Editing a minibinder against a DJ-1/PfpI domain protein

The starting design was a 67-residue minibinder with this sequence: VNFKIKKARLREFPDFNGKTEYYLYIYLELEDGEFVEKYFELDGSASPEEKEAFVRLAEAVVEAVKR

Its target was a DJ-1/PfpI domain-containing protein from Protostomia, possibly a single domain of it: MTKQALIILAEGAEEMEAVITIDTLRRGGIDVVVAGLAGKEVVKCSRMVSILPDTSLEEAQKNSLYDVVILPGGLKGAELLSESQLVGQILKQHEKEGKIVAAICAAPIAFKSHGIASGKSITSYPSMKERLVDTYQYNDGDRVVVDGNVTTSRGPGTAFEFALSLVEQLVGKEVADSLVSQMILKI

Here is the predicted structure of the unmutated complex.
């Protein structure tokens, strides 16, 4: 049974984090749906890379459940994800059903805004720490933090490690390890 | 037309050139109880007149929701 991932792409998303995560998960045999927060239109990312999502978030949410819901960073992107009621509904549903919720860089602020993973161990982009410490057990020692069904990471430089952690959790360590040599990663 | 604006928020962000861009988020309840969200953006290259008009409209929508 093929694992399903939803990645929610907002204007101002960190394009390295989004693309690295999409690419790595797909190499791991995971079906990735790239859903545009504001619709099907092209998303302009934080460094002006334009990405055409597969579908709108509105359409993507009509599926039952995903095995993981993924929020890329980018401060503007993270703020828009934090505001969206639909994102909040999706995150709460997946958390309730024991599915993985994952956020990288600035995106963990959306978990706080939507009441996700309260009290869990998380990390984020360093400058987001002070916004998160009142709600979470903040971990700035690890590049990827996994606490139950919650996975977080720090920024574009940890995006491969973030994605490989998700591959390991979804389809196993052997598959994740094989991608390191396949992608010629130095980690 | 049967909808109710449940939430609205005007946000400002600097664009890549440091110009102010605007983002209006609207959360709607339709007559059948379904919810829809809409996003409107005015990029930082817009004229001062366009920015003023966008902000005035957005603020009116935000104020209408508070009532």
């Amino acid at each position: 049974m093929t694992k399903q991932a939803l990645i929610i792409l907002a204007e101002g998303a960190e394009e390295m984090e989004a693309v690295i995560t999409i690419d790595t998960l797909r190499r791991g045999g995971i079906d990735v749906v790239v859903a545009g927060l504001a619709g099907k239109e092209v998303v302009k990312c934080s460094r002006m890379v334009s990405i055409l999502p597969d579908t709108s978030l509105e359409e993507a949410q009509k599926n039952s459940l995903y095995d993981v819901v993924i929020l890329p960073g980018g401060l503007k992107g993270a703020e828009l994800l934090s505001e969206s009621q639909l994102v909040g509904q999706i995150l709460k549903q997946h958390e309730k059903e024991g599915k993985i919720v994952a956020a990288i860089c600035a995106a963990p602020i959306a978990f706080k805004s939507h009441g996700i993973a309260s009290g869990k161990s998380i990390t984020s982009y360093p400058s987001m720490k002070e916004r998160l410490v009142d709600t979470y057990q903040y971990n700035d020692g690890d590049r990827v933090v996994v606490d139950g069904n919650v996975t977080t990471s720090r920024g574009p430089g940890t995006a491969f490690e973030f994605a490989l952690s998700l591959v390991e959790q979804l389809v196993g360590k052997e598959v994740a390890d094989s991608l390191v040599s396949q992608m010629i990663l130095k980690i | 037309v049967n909808f109710k604006i449940k939430k609205a928020r005007l946000r400002e962000f600097p664009d890549f050139n440091g110009k102010t861009e605007y983002y209006l988020y609207i959360y709607l309840e339709l007559e059948d109880g379904e919810f829809v969200e809409k996003y409107f953006e005015l990029d930082g290259s817009a004229s001062p007149e366009e920015k003023e008009a966008f902000v005035r409209l957005a603020e009116a929508v935000v104020e209408a929701v508070k009532r």

Every structure and binding verdict here came from computation, and none from experiment.

The binder laid three strands and a loop against a largely helical patch of the target. On strand 1, Lys7 lay against target Gln85, Arg9 paired with target Glu83, Arg11 paired with target Glu79 and Glu83, and Phe13 rested on target Lys76, Glu79 and Leu80. Phe16, in the following loop, met target Met48.

On strand 2, Glu21 formed a salt bridge with target Lys76, Tyr23 touched target Glu11 and Lys76, and Tyr25 and Tyr27 lay along the target stretch from Glu83 to Gln89. On strand 3, Glu37 hydrogen-bonded to target Ser84 and the backbone of Gln85 and Leu86, Tyr39 covered target Leu37 and Ala38, and Glu41 sat near the like charge of target Glu11.

Each round edited the best design so far, called the current lead, and was judged against it.

Round 1. E37M, on strand 3, was predicted to be strongly deleterious. The glutamate had hydrogen-bonded to target Ser84 and the backbone of Gln85 and Leu86, and the variant could not be placed reliably. Methionine has similar reach but accepts hydrogen bonds poorly, which probably explained the loss. The starting design remained the current lead.

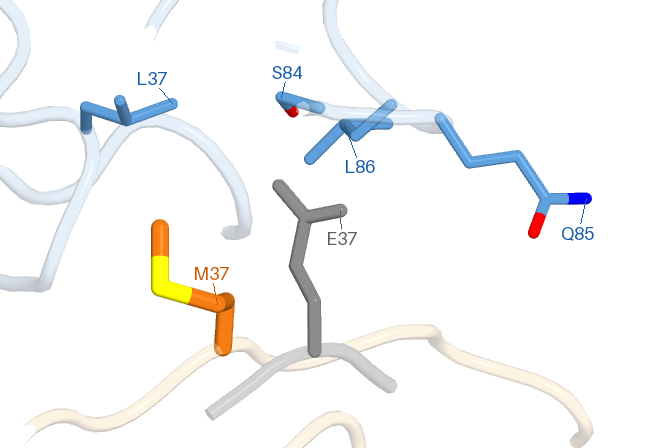
E37M beside target Leu37, Ser84, Gln85 and Leu86, with the old side chain gray, the new one orange and target residues blue. Here and below, any dashes link polar atoms that lie close in one sampled model; the text goes by what most predictions agree on, which may be fewer bonds.

Round 2. Y23V, on strand 2, was superior by the score. The tyrosine had lain against the charged target residues Glu11 and Lys76, whereas valine met target Leu80. A compact hydrophobic side chain that favors strands plausibly suited this spot better than a long polar ring. The edit was carried forward.

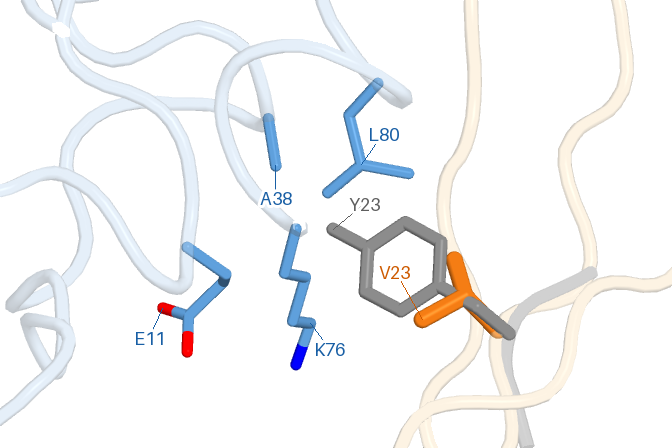
Y23V with target Glu11, Ala38, Lys76 and Leu80.

Round 3. E37I made the design far inferior by the score. Isoleucine could not reproduce the glutamate's hydrogen bonds to target Ser84, Gln85 and Leu86, and no dependable binding arrangement emerged. Hydrophobic bulk near target Leu86 was apparently no substitute, and the edit was dropped.

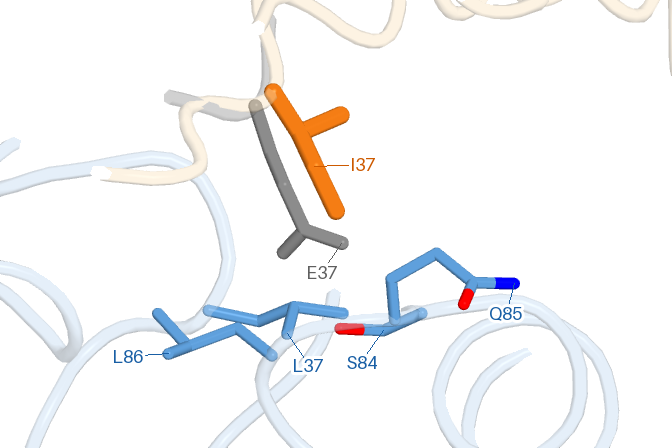
E37I laid onto the earlier design's pose, near target Leu37, Ser84, Gln85 and Leu86.

Round 4. E41A, on strand 3, was predicted to be highly deleterious. Although the glutamate sat near target Glu11, in the current lead it also formed a salt bridge with target Lys76. Alanine removed both the possible repulsion and the attraction, leaving the binder's placement uncertain. Losing a polar group in these charged surroundings may have been the cost, and Glu41 stayed.

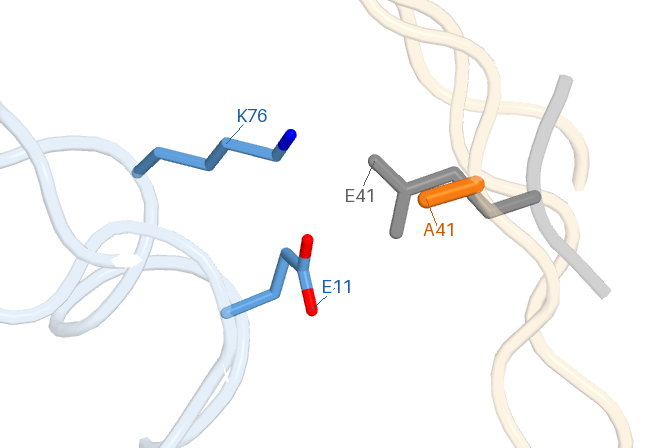
E41A with target Glu11 and Lys76.

Round 5. E37D was inferior to the current lead by the score. Aspartate kept the hydrogen bond and packing with target Ser84 but lost the backbone bonds to target Gln85 and Leu86, along with the packing against Leu86. New contacts from binder Val36 to target Glu58 and from binder Tyr39 to target Leu80 did not compensate. The shorter acid seemed to lack the necessary reach and was not kept.

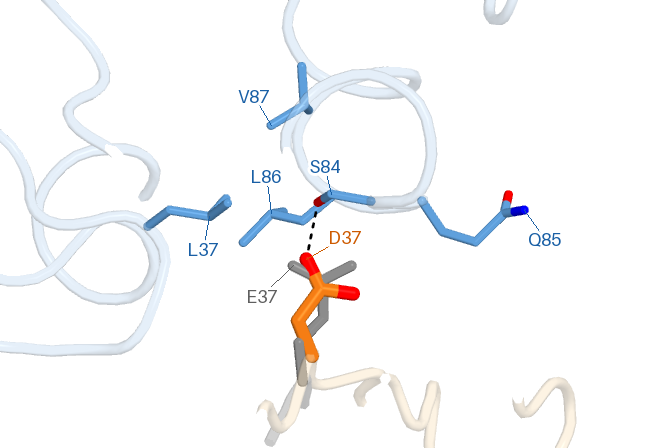
E37D among target Leu37, Ser84, Gln85, Leu86 and Val87.

Round 6. F13Q, on strand 1, was predicted to be severely deleterious. The ring had covered target Lys76, Glu79 and Leu80, and the glutamine variant had no trustworthy docking. Lysine and glutamate carry hydrocarbon stems beneath their charges, so together with leucine they probably offered a surface better suited to a nonpolar ring. Phe13 was retained.

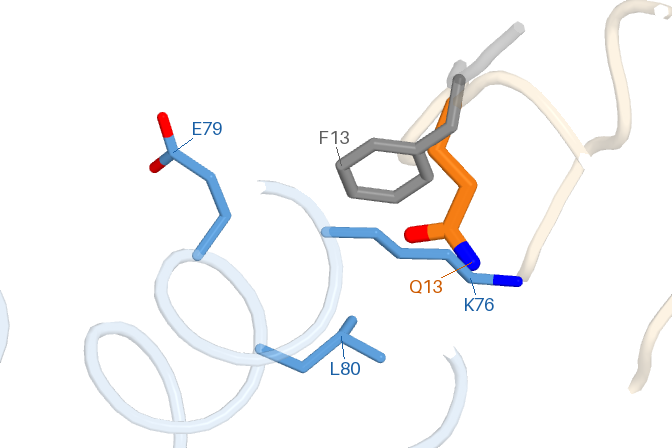
F13Q superimposed on the earlier design's pose, with target Lys76, Glu79 and Leu80.

Round 7. Y39W, on strand 3, was predicted to be beneficial. Tryptophan preserved the tyrosine's contacts with target Leu37 and Ala38 and also reached target Leu80 and Ser84. Its larger ring system may have helped by spanning the space between a target loop and the neighboring helix. This variant became the current lead.

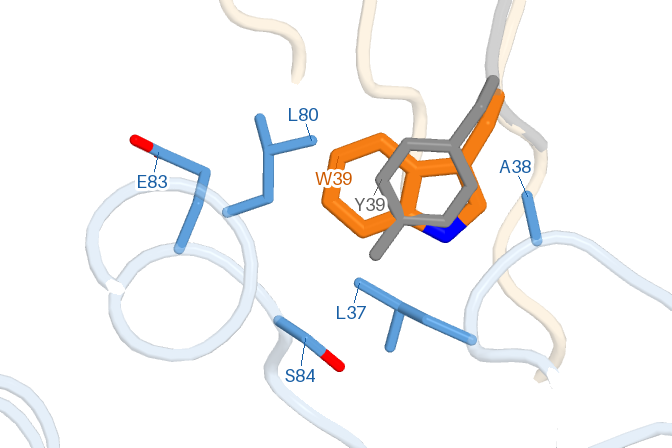
Y39W with target Leu37, Ala38, Leu80, Glu83 and Ser84.

Round 8. With F13L, the design was far inferior by the score. The phenylalanine's contacts with target Lys76, Glu79 and Leu80 gave way to an unresolved interface. Because leucine is also nonpolar, the result suggested that the ring's size or flat shape mattered too. The edit was discarded.

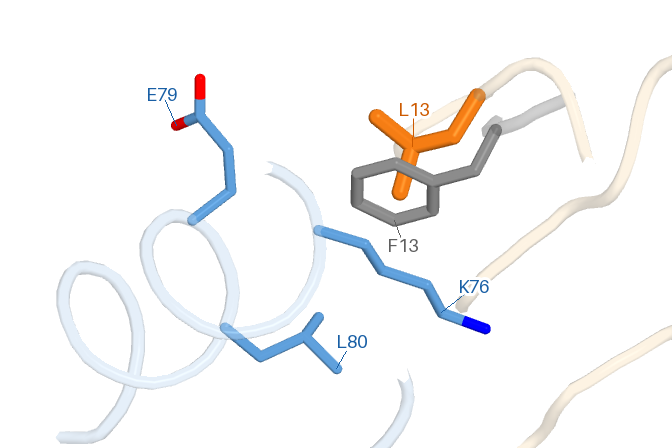
F13L beside target Lys76, Glu79 and Leu80.

Round 9. R9I, on strand 1, was predicted to be strongly deleterious. Arginine had both lain against target Glu83 and formed a salt bridge with it, while the isoleucine variant could not be positioned with confidence. Length and positive charge vanished together, so either could have been responsible. Arg9 stayed.

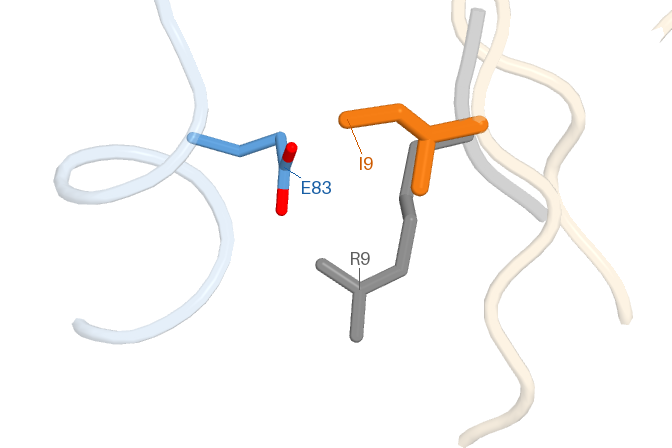
R9I laid onto the earlier design's pose, next to target Glu83.

Round 10. F13M was far inferior by the score and was set aside. Methionine is nonpolar and flexible, yet no convincing complex formed once it replaced the ring over target Lys76, Glu79 and Leu80. This strengthened the inference that the target helix favored a broad, rigid aromatic face.

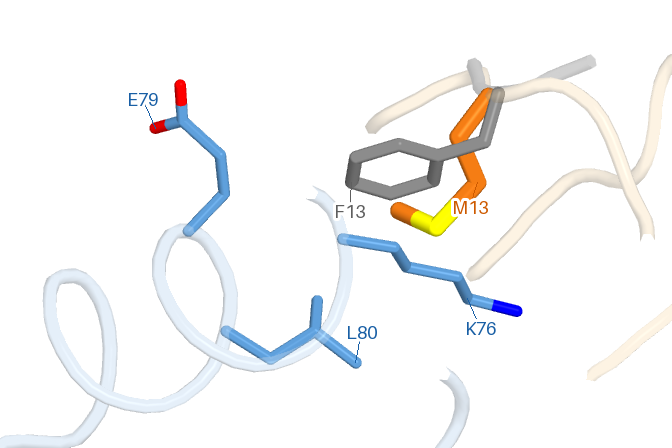
F13M overlaid on the earlier design's pose, with target Lys76, Glu79 and Leu80.

Round 11. V1M and K7I together were predicted to be beneficial. Binder position 1 made no lasting target contact with either side chain. On strand 1, Lys7 had only grazed target Gln85 in the current lead, and isoleucine settled against it, while binder Tyr25 lost its packing with target Glu83. Better packing at position 7 was a plausible cause, but neither edit was tested alone. Both were carried forward.

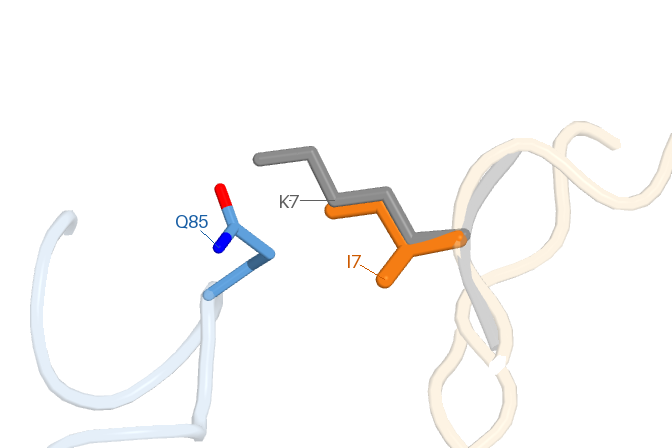
K7I beside target Gln85.

Round 12. F13Q, now applied to the updated current lead, was predicted to be severely deleterious. As in round 6, removing the ring from target Lys76, Glu79 and Leu80 left no reliable placement. The intervening gains had apparently not made Phe13 dispensable, and it was kept.

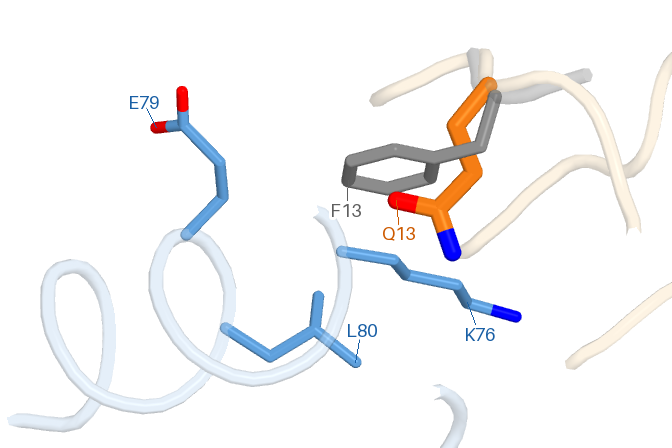
F13Q set onto the earlier design's pose, near target Lys76, Glu79 and Leu80.

Round 13. W39H proved far inferior by the score. Tryptophan had spanned target Leu37, Ala38, Leu80 and Ser84, whereas the histidine variant's docking was uncertain. Though aromatic, histidine is smaller and more polar than tryptophan or tyrosine, and it probably covered this mostly hydrophobic patch poorly. The current lead was unchanged.

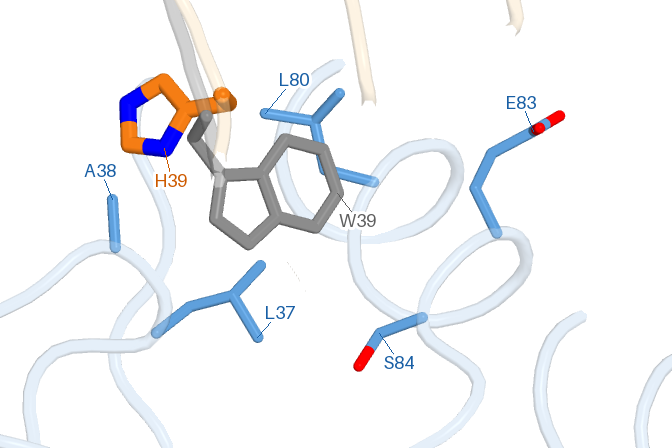
W39H laid onto the earlier design's pose, with target Leu37, Ala38, Leu80, Glu83 and Ser84.

Round 14. V23Y with L30F, both on strand 2, was predicted to be deleterious. The restored tyrosine touched target Glu11, Lys76 and Leu80 and hydrogen-bonded to Lys76, while position 30 had no stable target contact before or after. Binder Phe35 gained packing with target Leu86 and Gln89, but binder Tyr27 lost its hydrogen bond to Gln89, and binder Glu41 its salt bridge to Lys76. The outcome agreed with round 2, although L30F could have contributed. Neither edit was kept.

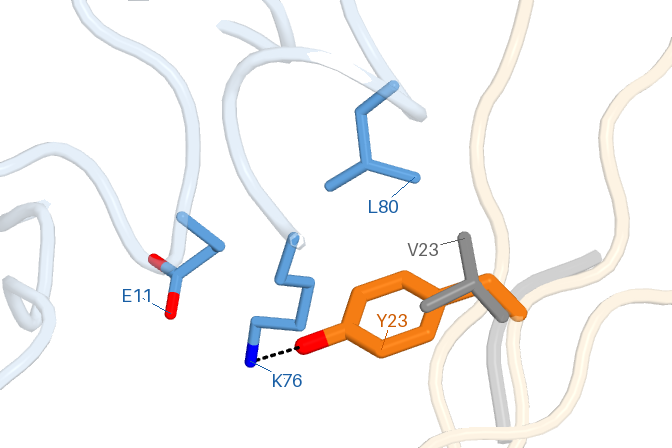
V23Y with target Glu11, Lys76 and Leu80.

Round 15. The reversal W39Y was predicted to be neutral. Tyrosine held on to target Leu37 and Ala38 but gave up Leu80 and Ser84, while binder Glu37 gained packing against target Ser84. The contacts did not explain why tryptophan's advantage from round 7 failed to reappear, and it may have depended on the surrounding sequence. Trp39 remained.

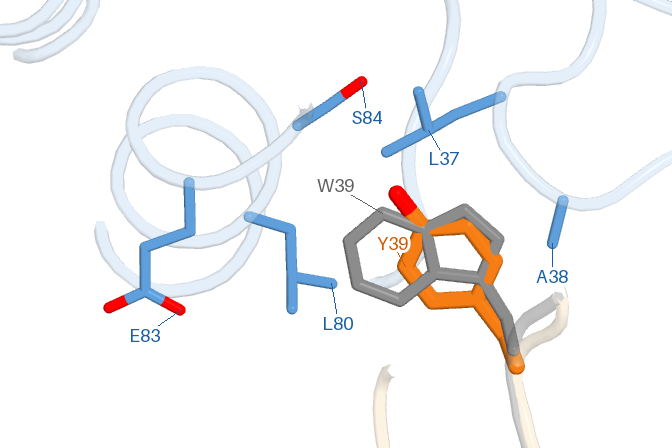
W39Y among target Leu37, Ala38, Leu80, Glu83 and Ser84.

Round 16. N17Y and V36S together were neither clearly superior nor inferior by the score. In the binder loop, Asn17 had made no persistent contact, and tyrosine merely brushed target Met48. On strand 3, serine replaced valine's glancing contact with target Glu58 by a hydrogen bond. Such a bond may gain little when water can serve equally well. Neither edit was adopted.

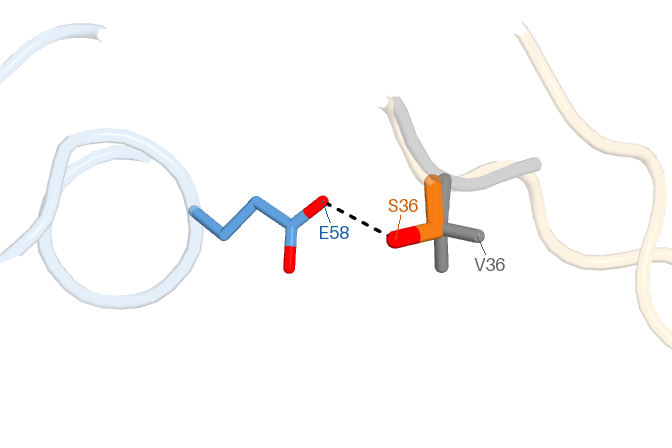
V36S beside target Glu58.

Round 17. E37V was predicted to be highly deleterious. Valine's side chain could not hydrogen-bond to target Ser84 or the backbone of Gln85 and Leu86, and the binder had no well-defined position. It thus behaved like methionine and isoleucine, again pointing to the carboxylate as the key feature. Glu37 stayed.

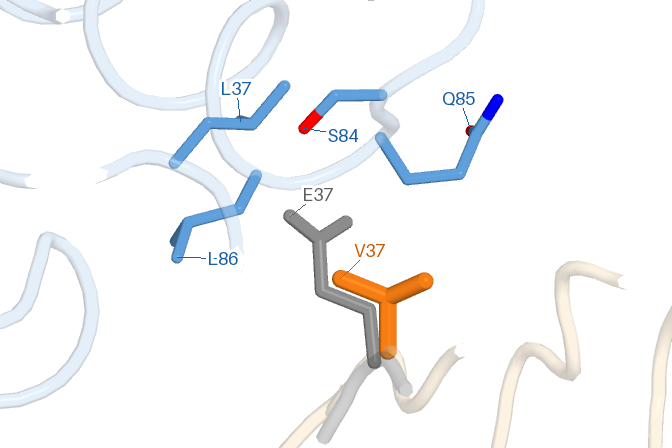
E37V overlaid on the earlier design's pose, near target Leu37, Ser84, Gln85 and Leu86.

Round 18. F16Y combined with E41S was predicted to be neutral. Tyrosine lay against target Arg47 and Met48, just as phenylalanine had. Serine made no steady contact, giving up both the salt bridge to target Lys76 and the proximity to target Glu11, and binder Phe13 lost its packing with target Glu79. The salt bridge was therefore dispensable in this setting. Serine's polarity might explain the contrast with alanine in round 4, but so might F16Y or the edits adopted in between. The current lead stood.

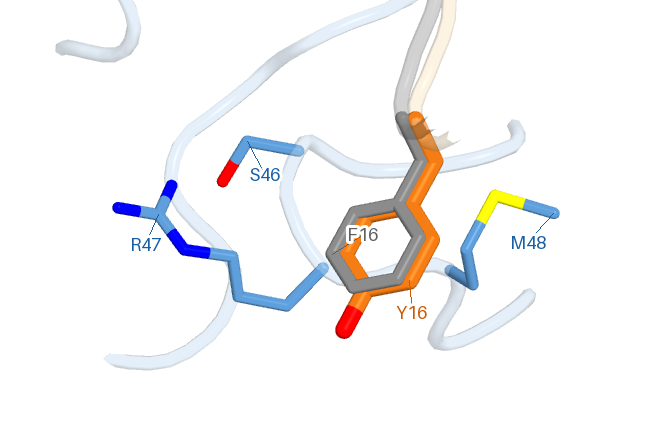
F16Y with target Ser46, Arg47 and Met48.

The best design overall came from round 11 and carried V1M, K7I, Y23V and Y39W. It was far superior to the start by the score, and its interface was predicted with confidence. Its sequence was: MNFKIKIARLREFPDFNGKTEYVLYIYLELEDGEFVEKWFELDGSASPEEKEAFVRLAEAVVEAVKR

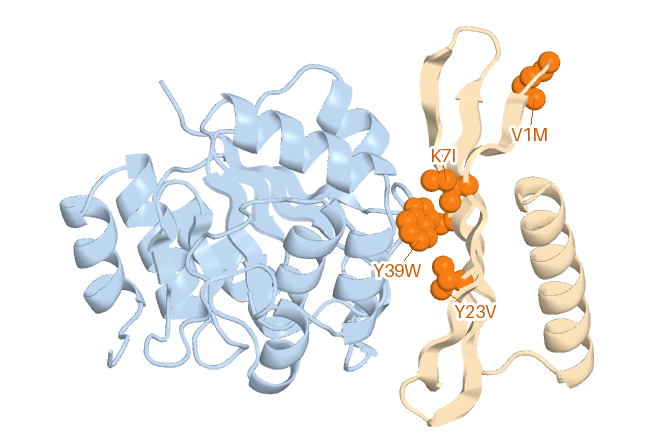
The whole final complex, with the target pale blue, the binder pale orange and the side chains that differ from the start as orange spheres.

The predictions most clearly favored two binder anchors. Position 37 needed glutamate, apparently to reach target Ser84 and the backbone of Gln85 and Leu86. Position 13 favored phenylalanine over target Lys76, Glu79 and Leu80. Around these, the predictions preferred arginine at position 9 against target Glu83, a compact valine at 23 against target Leu80, and tryptophan or tyrosine at 39 over target Leu37 and Ala38. Isoleucine at 7, against target Gln85, was favored only as part of a pair.

The modelled interface also included salt bridges from binder Arg11 to target Glu79 and Glu83, from binder Glu21 to target Lys76, and from binder Asp43 to target Lys44. Binder Tyr25 and Tyr27 added packing and hydrogen bonds, though none of these positions was edited.

The predictions argued against shortening binder Glu37 or making it hydrophobic, against replacing the ring of Phe13 with a nonaromatic side chain, and against isoleucine at 9, histidine at 39 or alanine at 41. Overall, they favored a sheet that kept close nonpolar packing around target Leu80, with long charged side chains reaching the polar groups beside it.